Design review of a minibinder against a Bet v I/Major latex protein domain

A histidine near the target's C-terminus marked this site, meeting the starting binder's N-terminal loop and both of its helices. The target was a Bet v I/Major latex protein domain-containing protein from Marchantiales, possibly a single domain of it, and the binder had 68 residues. All structures and binding outcomes described here were computed, not measured.

Target sequence: MPTLVHEVEMEVPAPTVWASLKDQNTIFPKIAPHVFTSIEDIEGPDGVPGSIRKVSFGSIAPGAFVKEKIVDFDMENFSVTAEEIEGGHLLQGFSKWVQKMQVVAVDDVKSKVVLTVEYEYSNQEILERTKGGMTTLFKAFEGYLRHSP

Starting binder: LPMKRIEGETPEERAERKRLIEIAERIFNAKLAELLKKLAKAGGADREKVIDALDALTSAYYKFLGDQ

In silico complex, binder last:
Amino acid sequence: MPTLVHEVEMEVPAPTVWASLKDQNTIFPKIAPHVFTSIEDIEGPDGVPGSIRKVSFGSIAPGAFVKEKIVDFDMENFSVTAEEIEGGHLLQGFSKWVQKMQVVAVDDVKSKVVLTVEYEYSNQEILERTKGGMTTLFKAFEGYLRHSP
Amino acid sequence: LPMKRIEGETPEERAERKRLIEIAERIFNAKLAELLKKLAKAGGADREKVIDALDALTSAYYKFLGDQ
Repeated sequence: MPTLVHEVEMEVPAPTVWASLKDQNTIFPKIAPHVFTSIEDIEGPDGVPGSIRKVSFGSIAPGAFVKEKIVDFDMENFSVTAEEIEGGHLLQGFSKWVQKMQVVAVDDVKSKVVLTVEYEYSNQEILERTKGGMTTLFKAFEGYLRHSP
Repeated sequence: LPMKRIEGETPEERAERKRLIEIAERIFNAKLAELLKKLAKAGGADREKVIDALDALTSAYYKFLGDQ
């Protein structure tokens, strides 16, 4: 099974990063407006397996969106797994794109965000762009969190 | 964005830090608008360069904010 793994270090404690991710629908369009126009919970409450969110992309991909279904949520280990069910990578040739994000403590003041993707199809350019985009987004998120305690 | 509290900071120092943040925000917004216009017109390899510039701009700005 093809798998991508990428990590981003955060100068923010893991519980703070994890708790703040519940506000991503507000924060991400603010810190990366070229990537995100909106993130909406369109079915079910956030953090419940089976719930669906819709990401509408900004000017980086005008008119594009992705719908993601939450397939696992682990409050104890700070992880969430989401499957793309419409749009997104499925329109770029992929037949499967399942993404797990986990926030891991490094110490009391540092964490890392670990992205694991199980995918089907092969496009190295898209995979590298995904890693780079995740780094950029989470470093901006780090700065946002460190500025707005 | 609310400013974080810095221990031992005088009112004068906080006012200056606020001014610098406000200047940085105005510069960021101006550069962001310019790059978004370029992105709307860019194709091929030029598009990738503009995306890289947008990523760099936002990373630098939010790193600056986090350091204040």

That histidine, His147, lay against binder Leu1, Lys4, Ile21 and Leu65. Nearby, binder Tyr62 rested among target Ile31, Ala140, Gly143 and Tyr144. In the middle of the site, binder Asp55 hydrogen-bonded to target His34, and at the far end binder Arg47 bonded to the backbone of target Ser59 and Ile60. Each trial modified the working design, the best variant up to that point, and was compared with it.

Trial 1. L65A was predicted to weaken binding and was dropped. Leu65, in the binder's second helix, had leaned against target His147 and formed a backbone hydrogen bond to it. The variant could not be placed reliably on the target. Alanine keeps the backbone groups, so the likely cost was the nonpolar surface that had covered the histidine ring.

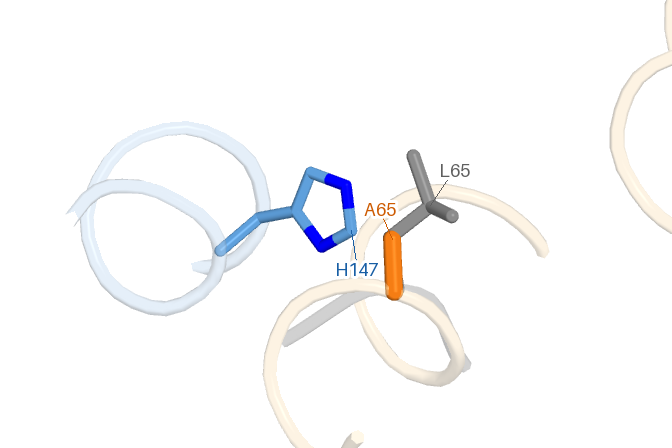
L65A beside target His147, with the old side chain in gray, the new one in orange and the target in blue. Here and below, any dashes link polar atoms that lie close in one sampled model; a bond that most other predictions lack is treated as absent in the text.

Trial 2. Together, I21T, L32E and L39R diminished predicted binding and were set aside. The original first-helix residues had contacted target His147, Pro33 and Ser59, respectively. Making all three polar or charged may have removed useful packing, but no dependable complex emerged, and no single substitution could be blamed.

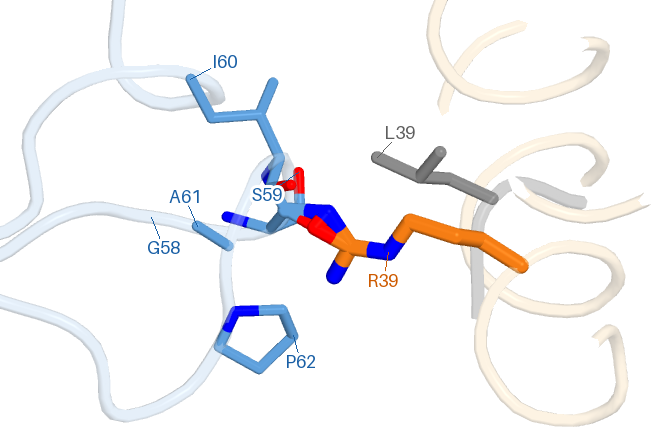
L39R beside the target loop from Gly58 to Pro62.

Trial 3. The combination of M3S, L36T and L65H was predicted to weaken binding and was not kept. Binder Met3 had only grazed target His147, while Leu36 had rested on target His34 and Leu65 on His147. The new contacts were uncertain. In light of trial 1, losing Leu65 was a plausible contributor.

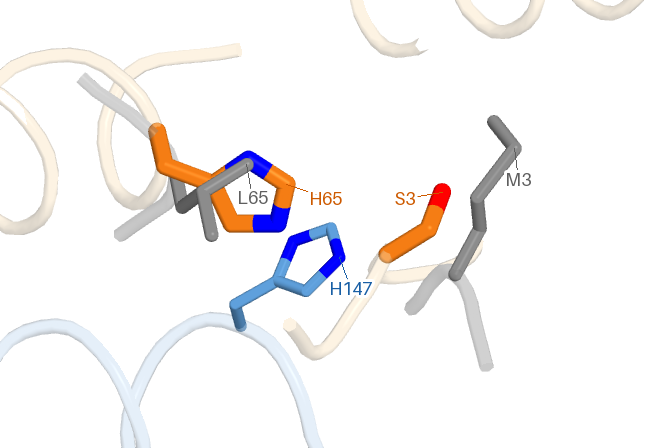
L65H and M3S near target His147, with the variant laid onto the earlier design's pose.

Trial 4. D52S left predicted binding about the same. Neither aspartate nor serine at this second-helix position held a steady contact with the target, which probably explains why the charge mattered little here. The working design kept Asp52.

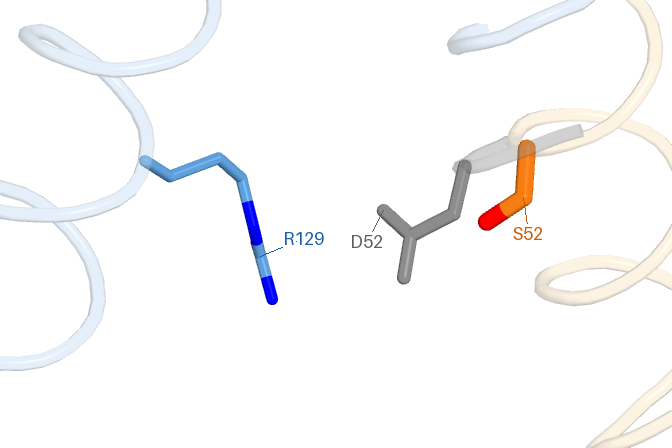
D52S shown with target Arg129.

Trial 5. G66N was predicted to diminish binding, so glycine stayed. Gly66, late in the binder's second helix, had lightly touched target Gly143, Arg146 and His147. A side chain might crowd that close approach, although the variant's placement was too uncertain to show it.

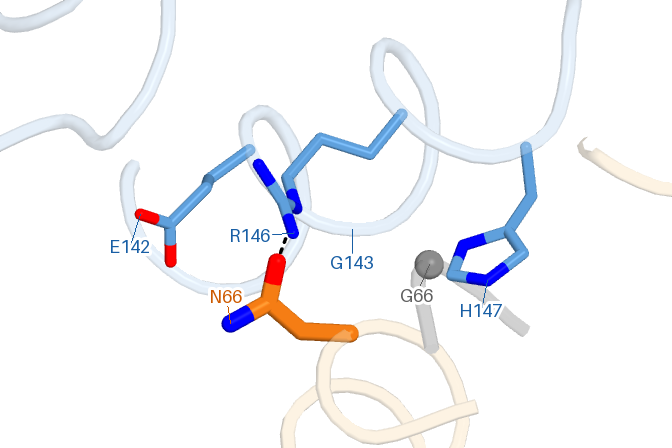
G66N among target Glu142, Gly143, Arg146 and His147.

Trial 6. With D55E, predicted binding weakened, and the substitution was discarded. Binder Asp55 had hydrogen-bonded to target His34 while lying against target Thr136. Glutamate carries the same charge on a longer chain, suggesting that reach mattered, but there was no trustworthy model of its contacts.

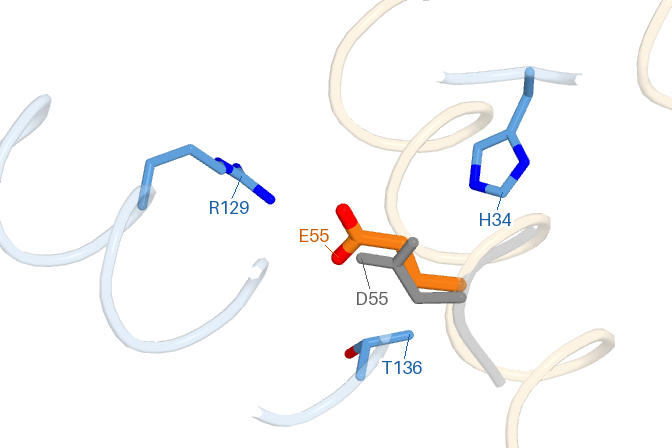
D55E with target His34, Arg129 and Thr136.

Trial 7. G66E was predicted to weaken binding and was rejected. Glutamate could in principle pair with target Arg146, which the glycine had brushed, but no convincing bound arrangement appeared. With the asparagine result, this suggested that the position favored a very small residue.

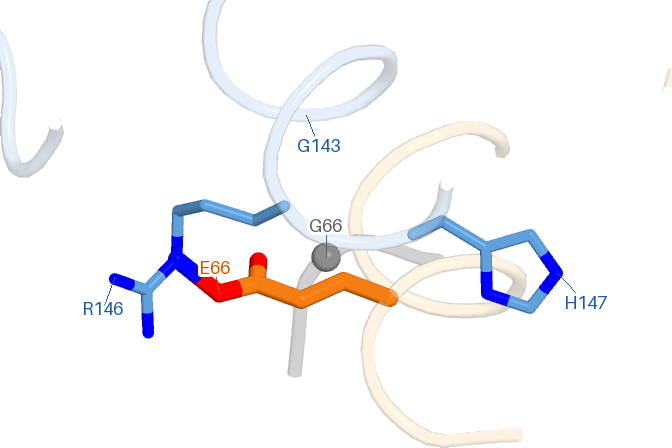
G66E near target Gly143, Arg146 and His147.

Trial 8. L1V, D55H and T58L jointly diminished predicted binding, leaving the starting sequence as the working design. Binder Leu1 had contacted target Tyr144 and His147, Asp55 had bonded to target His34, and Thr58 had skimmed target Ile31 and His34. The replacements' contacts were unresolved. Loss of the aspartate would fit trial 6, though either other substitution could have contributed.

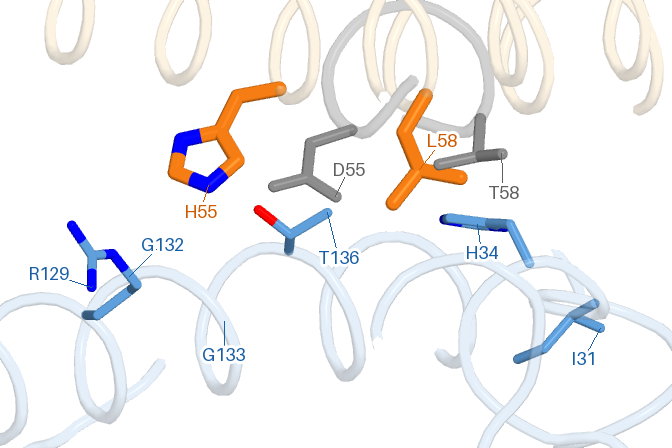
D55H and T58L with target residues including Ile31, His34 and Thr136.

Trial 9. S59L was predicted to boost binding greatly and entered the working design. The binder's Ser59, in the second helix, had scarcely reached target Thr136, whereas leucine settled against both Thr136 and Lys139. It probably covered the threonine's methyl group and the hydrocarbon stem of the lysine, nonpolar surfaces on otherwise polar residues. The gain came despite a lost salt bridge between binder Glu48 and target Arg129.

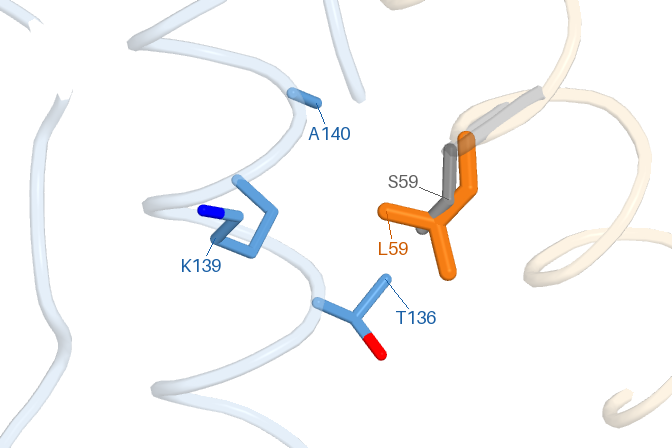
Binder S59L beside target Thr136, Lys139 and Ala140.

Trial 10. K4R, L39S and R47M together made little difference to predicted binding and were not carried forward. Binder Arg4 preserved the lysine's backbone hydrogen bond to target His147 and its contact with Pro149, and also lay against the histidine. Binder Ser39 exchanged packing on target Ser59 and Ile60 for a hydrogen bond to Ser59. Met47 lost the arginine's bonds to that loop, while binder Ile51 gained contact with target Ser59. Gains and losses may have cancelled.

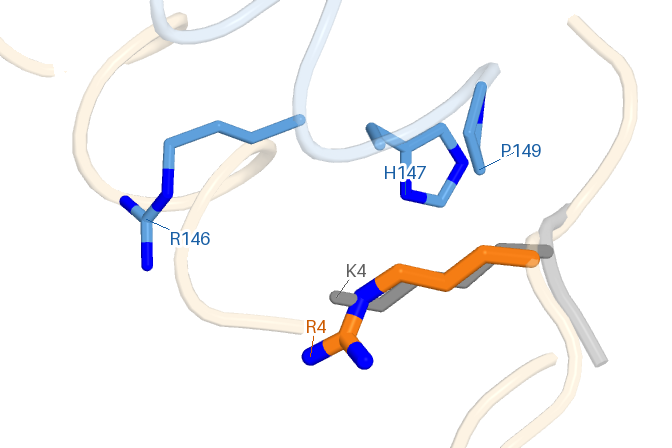
K4R with target Arg146, His147 and Pro149.

Trial 11. T58W was predicted to weaken binding severely and was dropped. Binder Thr58 had made only glancing contact with target Ile31, His34 and Ala140. The variant had no reliable position on the target, but a reasonable inference is that the space could not hold an indole ring.

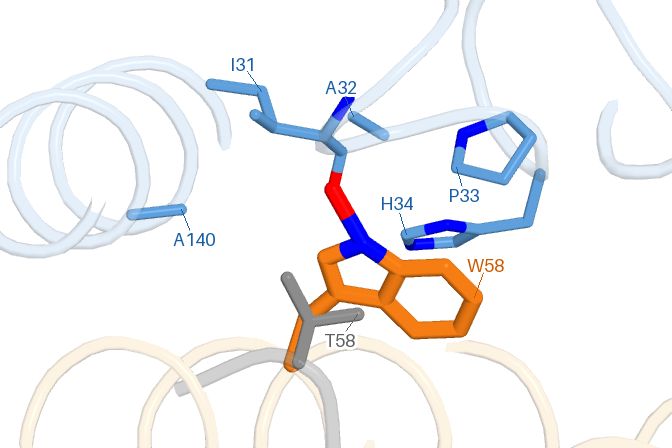
T58W among target Ile31, Pro33, His34 and Ala140.

Trial 12. R47F sharply diminished predicted binding, so arginine was retained. Phenylalanine lay against target Ile60 but could not donate the arginine's hydrogen bonds to the backbone of target Ser59 and Ile60. Elsewhere, binder Ile21 lost contact with target His147, binder Tyr62 gained contact with target Gly143, and binder Glu48 regained its bridge to target Arg129 while nearing the like-charged Glu125. The lost bonds may be only part of the reason, since methionine was tolerated in trial 10. Perhaps the rigid ring fitted poorly, or that trial's other substitutions compensated.

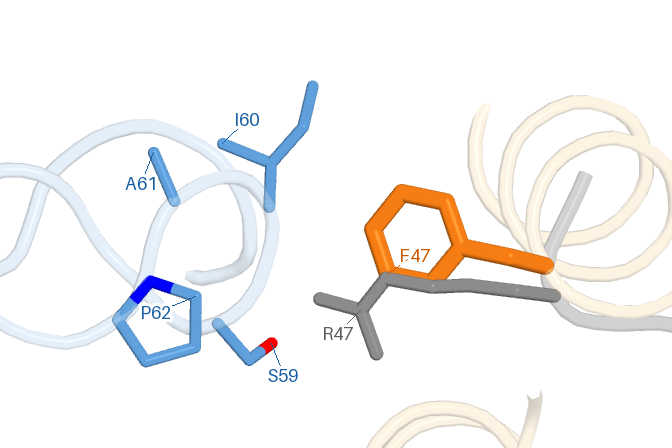
R47F beside target Ser59, Ile60, Ala61 and Pro62.

Trial 13. After E48Q, predicted binding was essentially unchanged, and the working design kept glutamate. Glutamine hydrogen-bonded to target Arg129, which Glu48 had hardly touched. Such a bond may gain little over bonding to water.

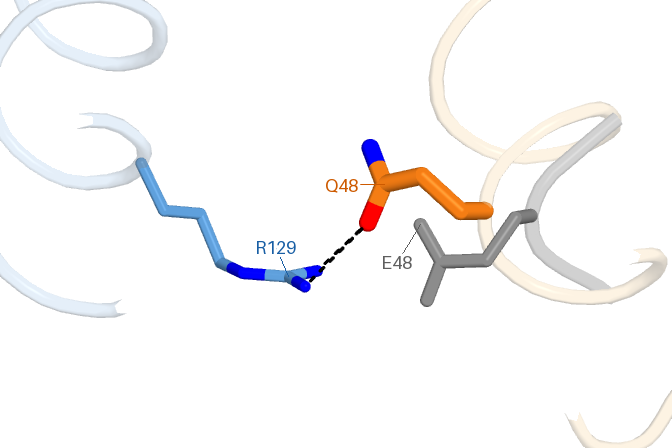
E48Q next to target Arg129.

Trial 14. L36E was predicted to strengthen binding and was adopted. This first-helix position gave up leucine's contact with target His34 for a hydrogen bond to target Ser59. A carboxylate is a good acceptor and plausibly helped secure that loop. The improvement came even though binder Ile21 and Leu32 lost their contacts with target His147 and Pro33, and binder Glu48 moved near the negative charge of target Glu125.

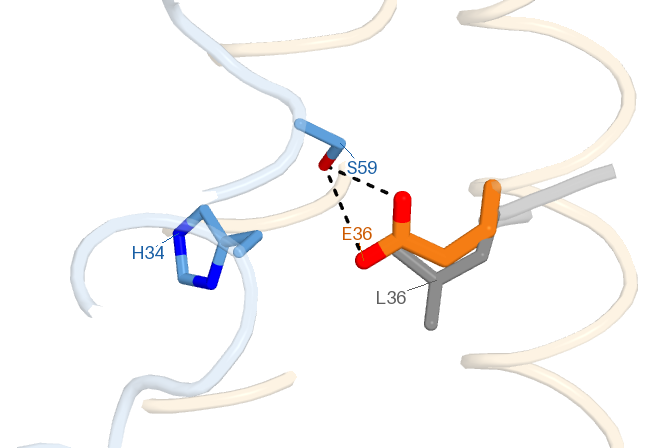
L36E with target His34 and Ser59.

Trial 15. Combining I51V, G66N and D67E was predicted to diminish binding greatly, and none was kept. Binder Val51 still met target Ile60, and Asn66 lay against target Arg146 and hydrogen-bonded to it. However, Glu67 lost the aspartate's salt bridge to Arg146, and binder Lys4 lost its backbone bond to target His147. Disruption of this end of the site would agree with the earlier Gly66 trials, but the three effects could not be separated.

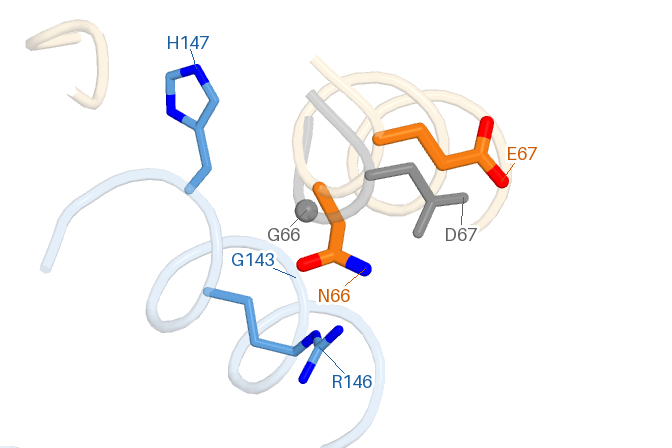
G66N and D67E near target Gly143, Arg146 and His147.

Trial 16. L39M had no clear effect on predicted binding, and leucine stayed. Methionine touched target Ser59 more lightly than leucine had, suggesting that close packing from this first-helix position contributed little.

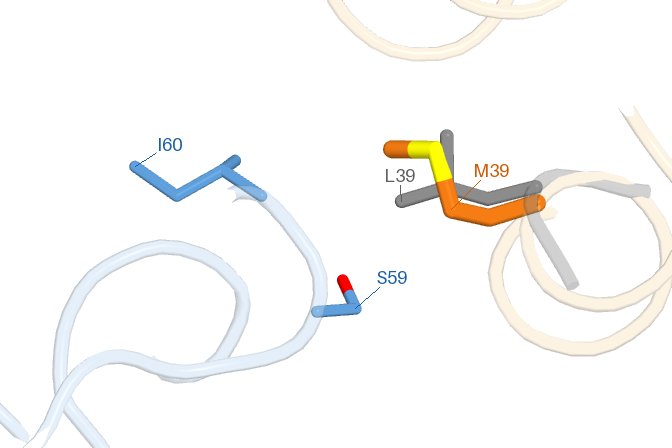
L39M beside target Ser59 and Ile60.

Trial 17. K4G, E48F and Q68N were together predicted to boost binding, and all were carried forward. Binder Gly4 formed a backbone hydrogen bond to target Ser148, replacing the lysine's contacts with His147 and Pro149. Phe48 removed a negative charge near target Glu125 and lay against target Arg129, a common partner for aromatic rings. Asn68, like the glutamine, only brushed the target's tail. Binder Arg17 gained a bond to the Ser148 backbone, while binder Leu1 left target Tyr144 and binder Asp67 lost its bridge to target Arg146. The aromatic contact or a more flexible N-terminal loop could have helped, but neither was tested alone.

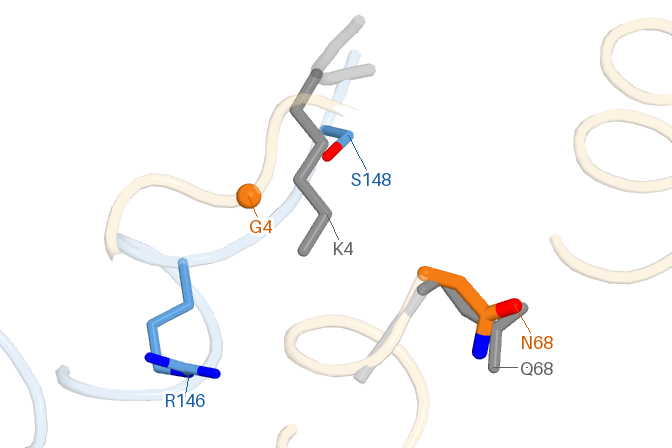
K4G and Q68N near target Arg146 and Ser148, with the old binder laid onto the new pose.

The best design came from trial 17 and carried K4G, L36E, E48F, S59L and Q68N. It was predicted to bind far more strongly than the start, and its interface was modelled with confidence.

Final binder: LPMGRIEGETPEERAERKRLIEIAERIFNAKLAELEKKLAKAGGADRFKVIDALDALTLAYYKFLGDN

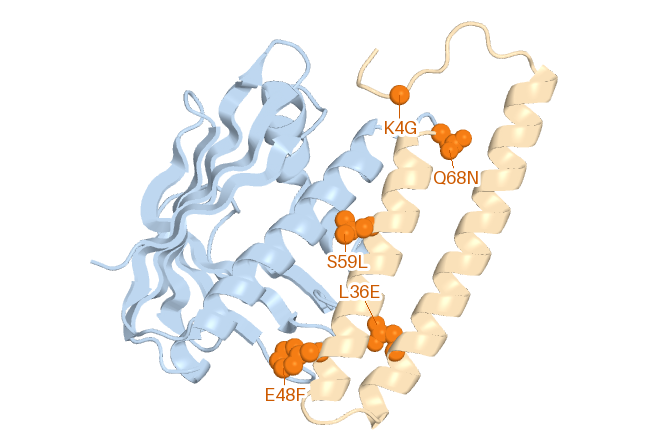
The whole final complex, with the target in pale blue, the binder in pale orange and side chains that differ from the start as orange spheres.

The predictions favored an interface carried mainly by the binder's second helix. The clearest single gain was leucine at binder position 59, against target Thr136 and Lys139. Around it sat a short acid at 55 for target His34, a leucine at 65 for target His147, and the aromatic Tyr62, which was never varied. At the target's Ser59 and Ile60 loop, hydrogen-bonding side chains were favored: glutamate at binder position 36 and arginine at 47. Phenylalanine at 48 and glycine at 4 were supported only as part of a group. In that final model, binder Asp52 also paired with target Arg129, while binder Gly4, Arg5, Ile6, Arg14 and Arg17 held the target's tail at Ser148 and Pro149.

The predictions disfavored shrinking binder Leu65, lengthening Asp55, replacing Gly66 with asparagine or glutamate, and placing a large ring at position 47 or 58.